# Reading an Acidic, Greasy Surface: A Nanobody Against Cerato-platanin

## The target and the binder

The target is cerato-platanin from Polyporales, one of a family of small secreted fungal proteins. Structures and outcomes here are all computed; no assay has tested any of them.

Target sequence: MRSSTFASVAALLAFPVVHGQDMGTPMNVSVSFDQTYDNPNNSMDLVACSDGINGLITRNGWTTFGQASGFPNIGGSFAVAGFDSPNCGTCWQLSFAATNKTLNVLAIDVAPLGFNIALEAMNVLTNNASVDLGRVEMTAVQVDATGCEQGGVKKLPPSVHG

The binder is a nanobody, numbered sequentially along the chain shown.

Starting design: QVQLVESGGGLVRPGGSLRLSCAASGSIFSINKMGWYRQAPGKQRELVARISPTGYTRYADSVKGRFTISRDNAKNAVYLQMNSLKPEDTAVYYCNAIILNAPKGEYWGQGTQVTVSS

In silico complex, binder last:
Amino acid sequence: MRSSTFASVAALLAFPVVHGQDMGTPMNVSVSFDQTYDNPNNSMDLVACSDGINGLITRNGWTTFGQASGFPNIGGSFAVAGFDSPNCGTCWQLSFAATNKTLNVLAIDVAPLGFNIALEAMNVLTNNASVDLGRVEMTAVQVDATGCEQGGVKKLPPSVHG
Amino acid sequence: QVQLVESGGGLVRPGGSLRLSCAASGSIFSINKMGWYRQAPGKQRELVARISPTGYTRYADSVKGRFTISRDNAKNAVYLQMNSLKPEDTAVYYCNAIILNAPKGEYWGQGTQVTVSS
């Protein structure tokens, strides 16, 4: 039988190890879902973090949602104020107290009320109850961008362009 | 409610010019990209030109060098200058706008006819 040890950092939380220096102050945010973010073929042209010097098409060549790091754990964040926000591509750890689950999501779009994320991502946090819940309060903390890399494979290739 | 209003279509001879205009109205928090698409009878709607809020542009290959897109952010307006028009440019031209929030969505005008015939 599996023993349930939640030592994972639960500690978590304040995981001071990895993002202790880079973690912001935890804040309460409203979180909803939008299945537009679940479709890997949707164009990055649809979101705030598209073109422009800070956009993710420009910086990383991601033209579709499926190319975005950590897809489908992507969505809108209050931190992205509009087109070409300097906060494009920031990584946010969401925590849902009711389930004690956390998940890192990549900010690619606006969401003035807090976060608006892929249904699949919200379902990880809600134990598949997102459609029934609709919109819930969670805790959000900005973490280092490496927290949203797919498998943490690469450190960072700044986009180079010609 | 967001509304896109196009103008500037019409009948023109091959080699002529037209300028399309489109303005967005309503309670608009932030307009992202604006652009022009066109649809000829029996064909799919296709991108003609698109422009970001900061002036980044994209054109269909068939119109590069002949068409120029521009925008006026203060007026929430987008323009398409069409030069050296050809019969194959005949289509209904639709204004398009992407709005990031309140309300988020992709919005379309009703279209304006452009007819190029000798």
């Amino acid at each position: 039988m599996r023993s349930s040890t939640f030592a994972s950092v639960a500690a978590l939380l304040a995981f001071p190890v990895v993002h202790g220096q880079d973690m912001g102050t935890p804040m309460n945010v409203s979180v909803s879902f939008d299945q537009t973010y679940d479709n890997p073929n949707n164009s990055m042209d649809l979101v705030a973090c598209s073109d422009g010097i800070n956009g993710l098409i420009t910086r990383n060549g991601w033209t579709t949602f499926g190319q975005a790091s950590g897809f489908p754990n992507i969505g809108g964040s209050f931190a992205v104020a509009g087109f070409d926000s300097p906060n494009c591509g920031t990584c946010w750890q969401l925590s849902f107290a009711a389930t004690n689950k956390t998940l890192n999501v990549l900010a690619i779009d606006v969401a003035p009320l807090g976060f608006n994320i892929a249904l699949e991502a919200m379902n990880v946090l809600t134990n598949n109850a997102s459609v029934d819940l609709g919109r819930v309060e969670m805790t959000a903390v900005q973490v280092d961008a490496t927290g949203c890399e797919q498998g943490g494979v690469k450190k960072l290739p700044p986009s180079v362009h010609g | 409610q967001v509304q896109l209003v196009e103008s500037g279509g019409g009948l023109v001879r091959p080699g002529g010019s037209l300028r399309l205009s489109c303005a967005a109205s309503g309670s608009i928090f932030s307009i992202n990209k604006m652009g022009w698409y066109r649809q000829a009878p029996g064909k799919q709607r296709e991108l003609v030109a698109r422009i970001s809020p900061t002036g980044y542009t994209r054109y269909a290959d068939s119109v590069k060098g002949r068409f120029t897109i521009s925008r006026d952010n203060a007026k929430n307006a987008v323009y398409l200058q069409m030069n050296s028009l050809k019969p194959e440019d005949t289509a209904v031209y639709y204004c398009n706008a992407i709005i990031l929030n309140a309300p988020k969505g992709e919005y379309w005008g009703q279209g304006t006819q452009v007819t190029v015939s000798s």

The site on the target mixes acid and grease. D45, D51, D84 and D109 supply negative charge, while L46, V47, A48, F83 and V110 offer hydrophobic surface. In the starting model, binder residues K33 (CDR1), R50 and R58 (CDR2) and K104 (CDR3) form salt bridges with target aspartates. Binder residues S52 and P53 lie against F83, I98 against L46, L100 against V47, A48 and V110, and N101 against V110 and P112.

## K33H + I98S + L100Y

Variant K33H + I98S + L100Y behaves as a compromised binder in the predictions, so the starting design remains the best design so far. K33 had paired with D45 and D51, and I98 and L100 had covered hydrophobic residues. The model settles on no clear placement for the replacements. Weaker positive charge and a lost greasy side chain may both contribute, but the mutations cannot be separated.

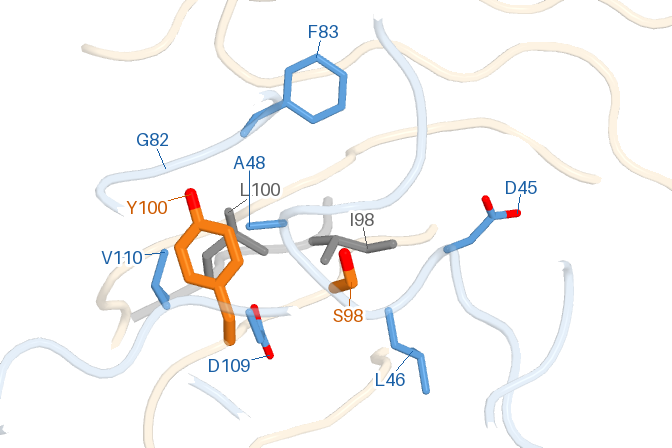
L100Y and I98S near target residues L46, A48, F83 and V110, with the old side chain in gray, the new one in orange and the target in blue. These views use one predicted model apiece and draw its polar contacts as dashes; the text goes by what most predictions agree on, which may be fewer bonds.

## K33R

As a variant of the best design so far, K33R is predicted to be a weaker binder of the target, and K33 stays. This CDR1 lysine bridges D45 and D51. Arginine keeps the positive charge, yet its contacts cannot be read reliably. Charge alone therefore seems insufficient; arginine's bulkier head group may suit the spot less well.

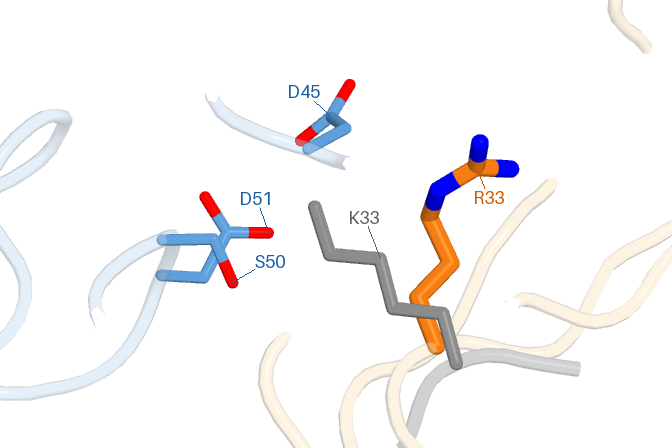
K33R beside target residues D45, S50 and D51.

## K33E + P53L + N101R

Relative to the best design so far, K33E + P53L + N101R probably binds worse, by the model's estimate, and is set aside. The mutations affect the lysine facing D45 and D51, a CDR2 proline against F83, and a CDR3 asparagine against V110 and P112. Their new contacts are unresolved. Glutamate would likely be repelled by the two aspartates, though the other changes may also matter.

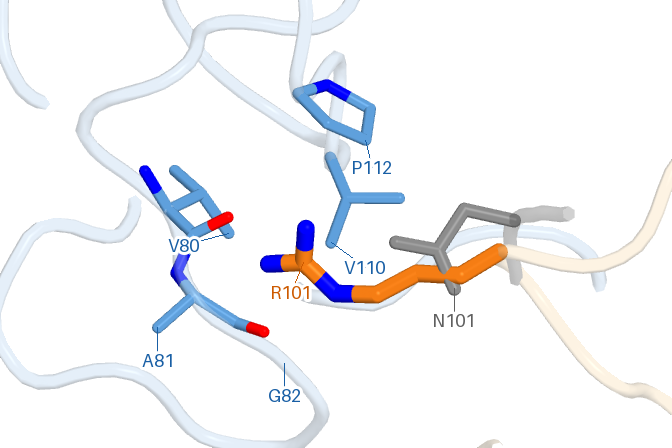
N101R, laid onto the earlier design's pose, near target residues V110 and P112.

## N101T

The N101T candidate is a keeper: it is predicted to bind the target better, and T101 is carried forward. The threonine itself makes only a marginal contact with V110, less than the asparagine made. Elsewhere, K33 and L100 both gain contact with F83, while L100 leaves V110. The benefit may thus come from a small resettling of neighbors rather than from threonine's own contacts.

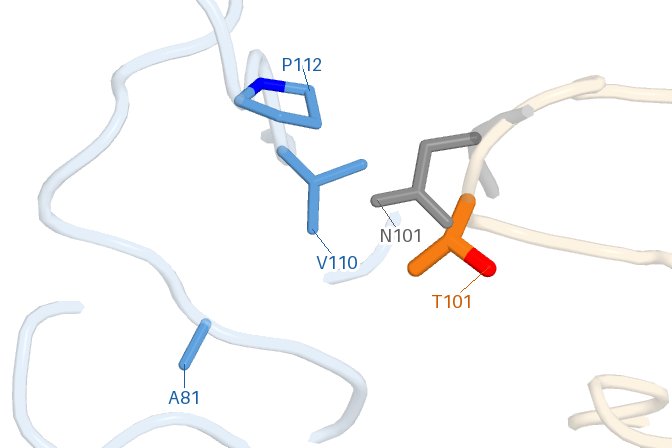
N101T near target residues A81, V110 and P112.

## N32W + R58K + K104F

For N32W + R58K + K104F, we'd expect binding to be far weaker than that of the best design so far, which stands. N32 had no steady contact with the target. R58 held D45 and D51 and touched I57, while K104 paired with D109 and hydrogen-bonded to the backbone of L46. None of the new side chains has a dependable position. Phenylalanine cannot replace K104's charge, a plausible part of the loss, but the three mutations remain entangled.

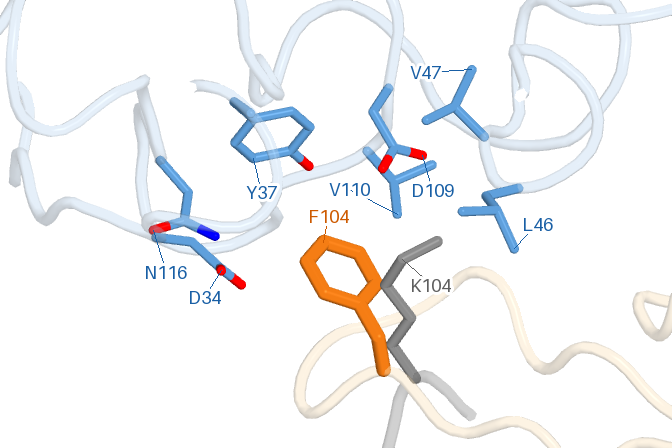
K104F near target residues L46, D109 and V110.

## Y56W

My guess, following the predictions, is that Y56W strengthens binding, and W56 joins T101 in the best design so far. This CDR2 position lies over D51 and G52 of the target. Tryptophan keeps both contacts and adds I53, so its larger aromatic surface probably helps.

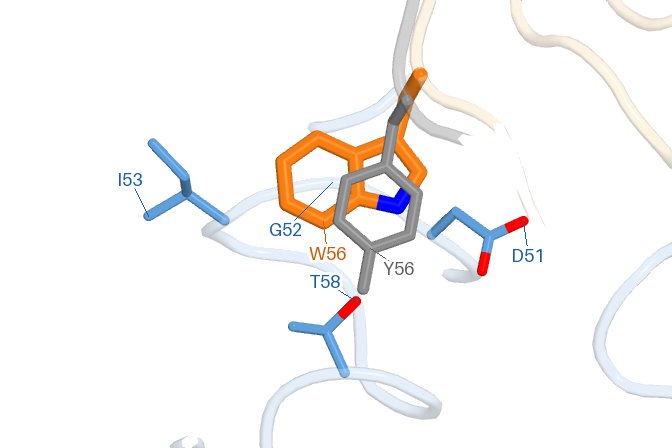
Y56W over target residues D51, G52 and I53.

## L100R

Variant L100R behaves as a severely compromised binder in the model, and L100 is retained. This CDR3 leucine lies against V47, A48 and F83. The arginine's contacts are undefined. Putting a charged side chain in a hydrophobic patch probably carries a heavy cost.

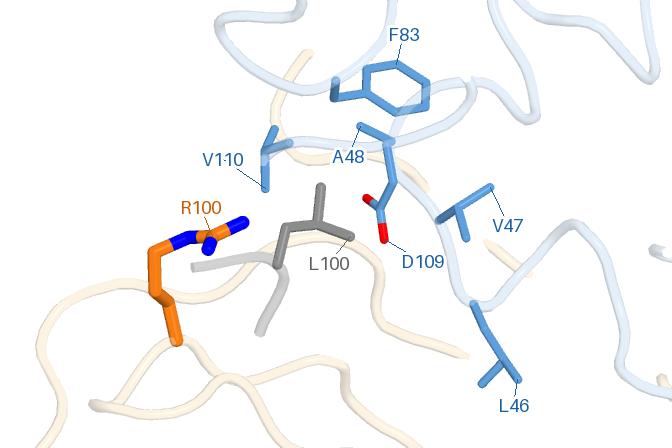
L100R, laid onto the earlier design's pose, among target residues V47, A48, F83 and V110.

## K33P + S52N + P53V

As a variant of the best design so far, K33P + S52N + P53V is predicted to be a much weaker binder of the target and is not kept. K33 had hydrogen-bonded to S50 and to the backbone of D45 and V47; S52 and P53 had touched F83. No replacement contact is clear. Proline cannot supply lysine's charge or side-chain hydrogen bonds, which may explain part of the drop, though not necessarily all.

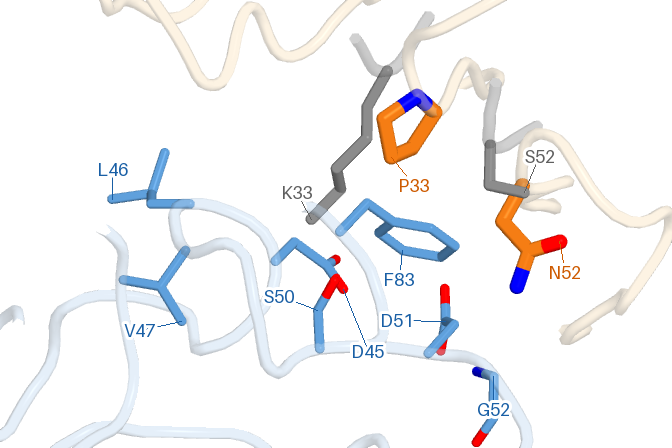
K33P and S52N near target residues D45, V47, S50 and F83.

## L100Y

Relative to the best design so far, L100Y probably binds worse in the computed comparison, so leucine stays. Tyrosine keeps V47, A48 and F83 and even adds V110. Yet K33 loses its hydrogen bond to the backbone of V47, and K104 loses its own to that of L46. The larger ring may disturb these neighbors, costing more than its added contact returns.

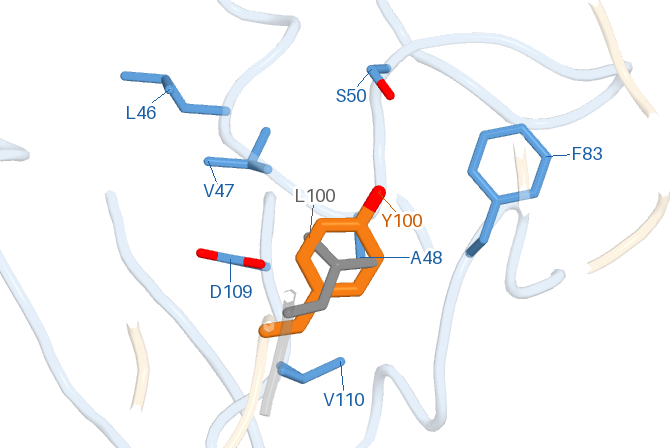
L100Y among target residues V47, A48, F83 and V110.

## T101N

The T101N candidate is dropped: it is predicted to bind the target worse. It restores the original asparagine, whose hold on V110 is now slight. K33 and L100 also lose F83, the contact each gained when threonine arrived. That reversal again suggests an indirect effect through neighboring residues.

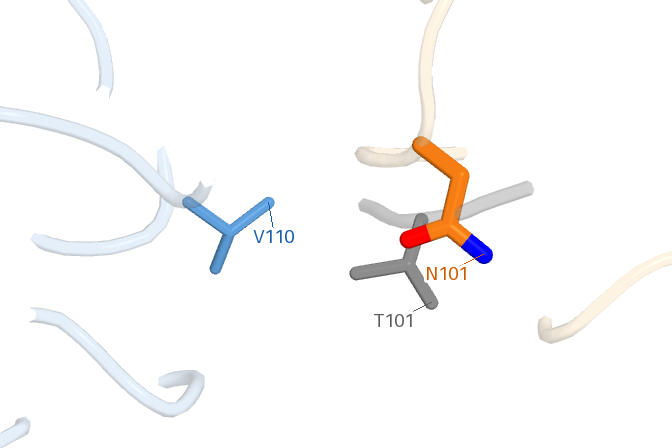
T101N beside target residue V110.

## S52Q + L100V + T101N

For S52Q + L100V + T101N, we'd expect binding to be stronger than that of the best design so far, and all three mutations are carried forward. Q52 keeps F83 and gains D51, including a hydrogen bond. V100 retains V47 and A48 but gives up F83, which T54 and W56 now reach. N101 only grazes V110. Glutamine's longer polar side chain may help by reaching D51, but no single mutation can claim the gain.

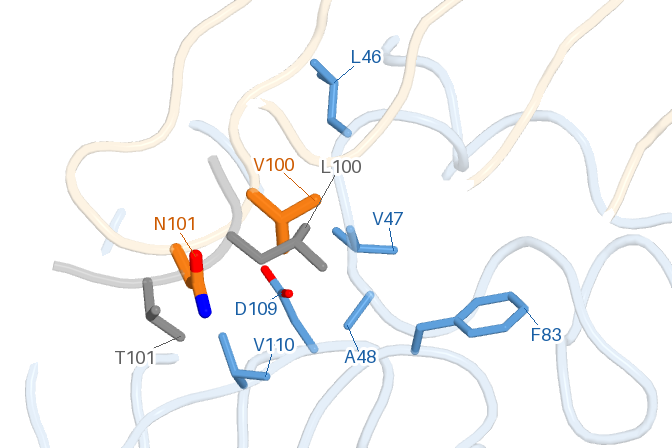
L100V and T101N near target residues V47, A48, F83 and V110.

## K33L + W56H + R58H

My guess, from the model, is that K33L + W56H + R58H weakens binding greatly, and the best design so far is unchanged. K33 had contacted D45, V47 and S50; W56 had covered D51, G52, I53 and F83; R58 had bridged D45 and D51. The new contacts are too uncertain to describe. Reduced positive charge opposite the aspartates is a likely contributor, inseparable from the loss of tryptophan.

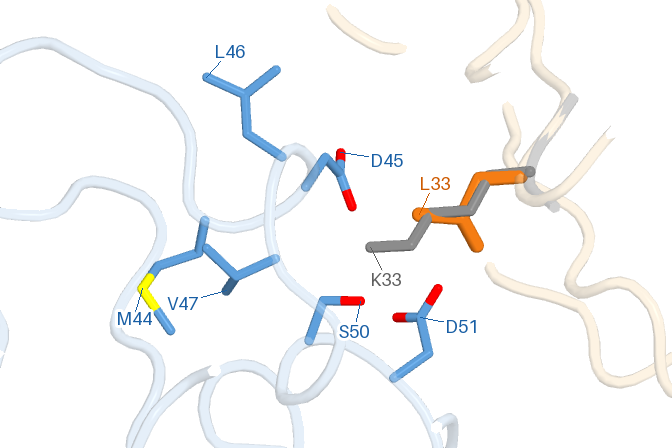
K33L, laid onto the earlier design's pose, near target residues D45, V47, S50 and D51.

## R50N + T54R + R58I

Variant R50N + T54R + R58I behaves as a badly compromised binder in the predictions, and none of its mutations is kept. R50 had paired with D45, T54 had touched F83, and R58 had bridged D45 and D51. No trustworthy contacts replace these. Removing two arginines beside aspartates probably hurts, though the blame cannot be divided.

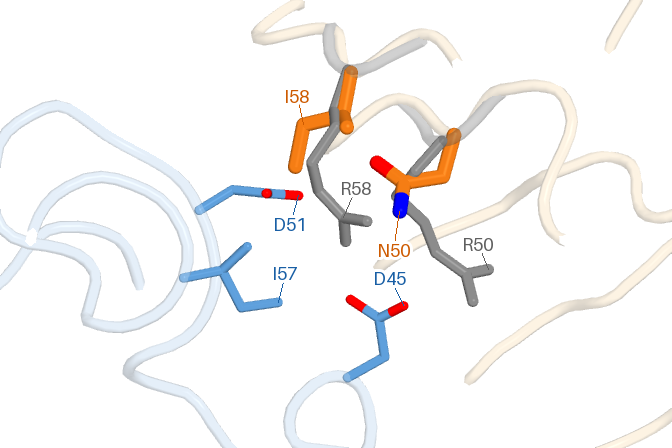
R50N and R58I, laid onto the earlier design's pose, near target residues D45, D51 and I57.

## R50D + W56R + V100Y

As a variant of the best design so far, R50D + W56R + V100Y is predicted to be a stronger binder of the target, and all three are carried forward. The binder shifts its pose. D50 has no steady contact, but K33 now forms a salt bridge with D45. R56 keeps F83 and pairs with D84, while Y100 covers L46, V47 and A48. N101's backbone hydrogen-bonds to D109. Tyrosine's broader surface may suit this new pose, but the gain belongs to the set.

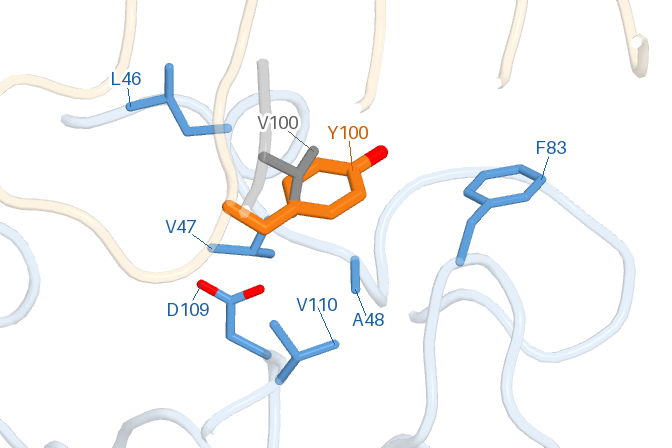
V100Y over target residues L46, V47 and A48.

## R56H

Relative to the best design so far, R56H probably binds about the same, according to the model, and R56 is retained. Histidine loses the salt bridge with D84 but keeps F83. That charge pair may therefore add little here.

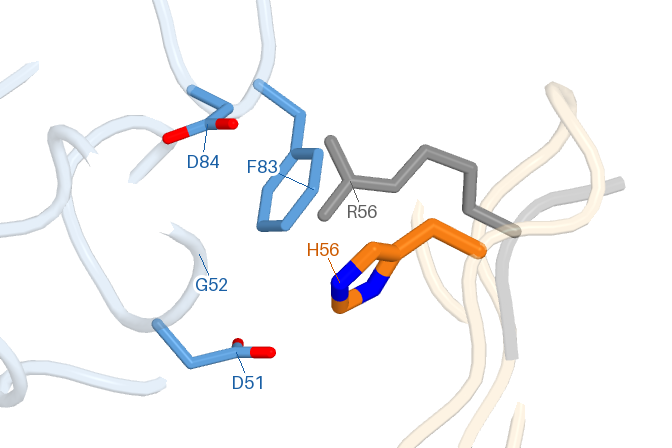
R56H near target residues F83 and D84.

## R58Y

The R58Y candidate is dropped: its predicted binding is far worse. R58 forms salt bridges with D45 and D51; Y58 has no steady target contact. Neutral tyrosine cannot replace that charge pairing, the likeliest reason for so large a loss.

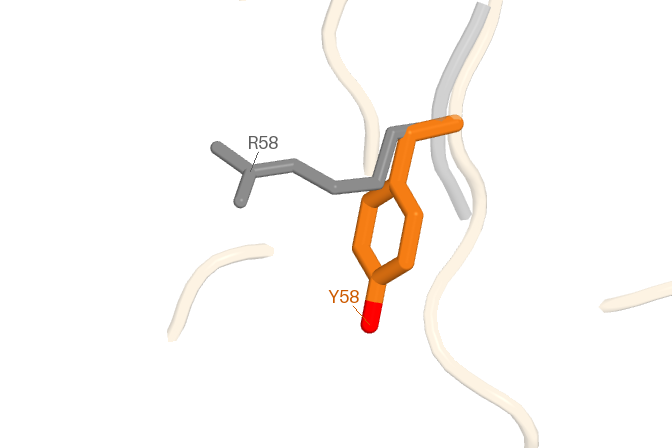
R58Y, with the old binder laid onto the new pose and no target residue close enough to be drawn.

## R58Y + N101V + P103L

For R58Y + N101V + P103L, we'd expect binding to be far weaker than that of the best design so far, which remains in place. R58 serves D45 and D51, N101 contacts D109, V110, A111 and N116, and P103 touches D34. The replacements have no reliable placement. R58Y alone is already predicted to be very damaging, so the effects of N101V and P103L stay unknown.

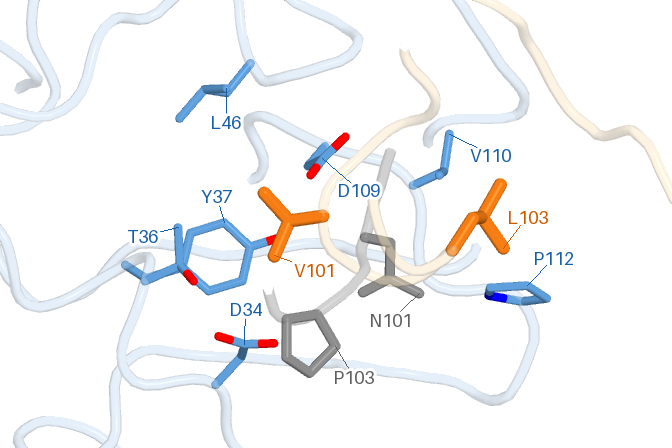
N101V and P103L near target residues D34, D109, V110 and P112.

## N101F

My guess, given the prediction, is that N101F weakens binding severely, so N101 stays. Asparagine hydrogen-bonds to N116, touches V110 and A111, and uses its backbone to reach D109. The phenylalanine's contacts are unresolved. Its bulky, nonpolar ring probably fits poorly where a smaller polar side chain had worked.

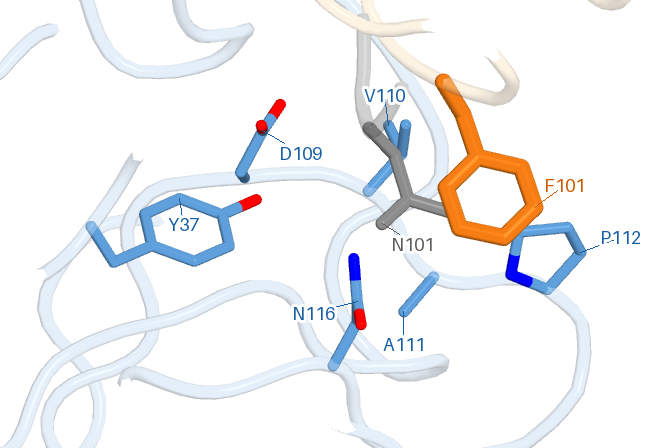
N101F near target residues D109, V110, A111 and N116.

## The final design

The best design overall carries R50D, S52Q, Y56R and L100Y relative to the start; position 101 is asparagine again. It is predicted to bind far better than the starting design, with a confidently modelled interface.

Final design: QVQLVESGGGLVRPGGSLRLSCAASGSIFSINKMGWYRQAPGKQRELVADIQPTGRTRYADSVKGRFTISRDNAKNAVYLQMNSLKPEDTAVYYCNAIIYNAPKGEYWGQGTQVTVSS

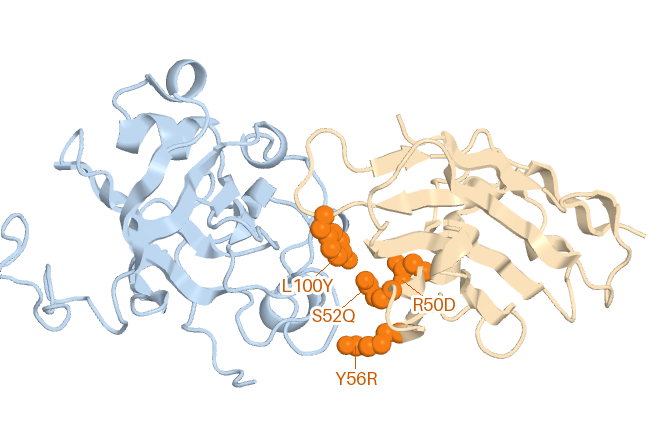
The whole final complex, with the target in pale blue, the binder in pale orange and the side chains that differ from the start as orange spheres.

## What this target wants from a binder

The predictions favor positive charge opposite D45 and D51. Position 58 most clearly wants arginine: tyrosine alone is very costly, and every group that replaced this arginine fared far worse. Position 33 favors lysine specifically, since even arginine is predicted to be worse. Position 50 is more tolerant, because aspartate appears in a successful group.

Position 100 favors an uncharged side chain that can cover V47 and A48. Which one depends on context: tyrosine lost to leucine in one pose but belongs to the winning set in another. Arginine is best avoided. Position 101 favors something small and polar; threonine and asparagine trade places as the surroundings change, while phenylalanine is strongly disfavored.

At position 56, contact with F83 seems worth keeping, while the salt bridge with D84 looks dispensable. Glutamine at 52 is promising but was never isolated. I98, P53, P103 and K104 are sensible to leave alone, though their replacements were tested only in groups, so their individual importance remains open.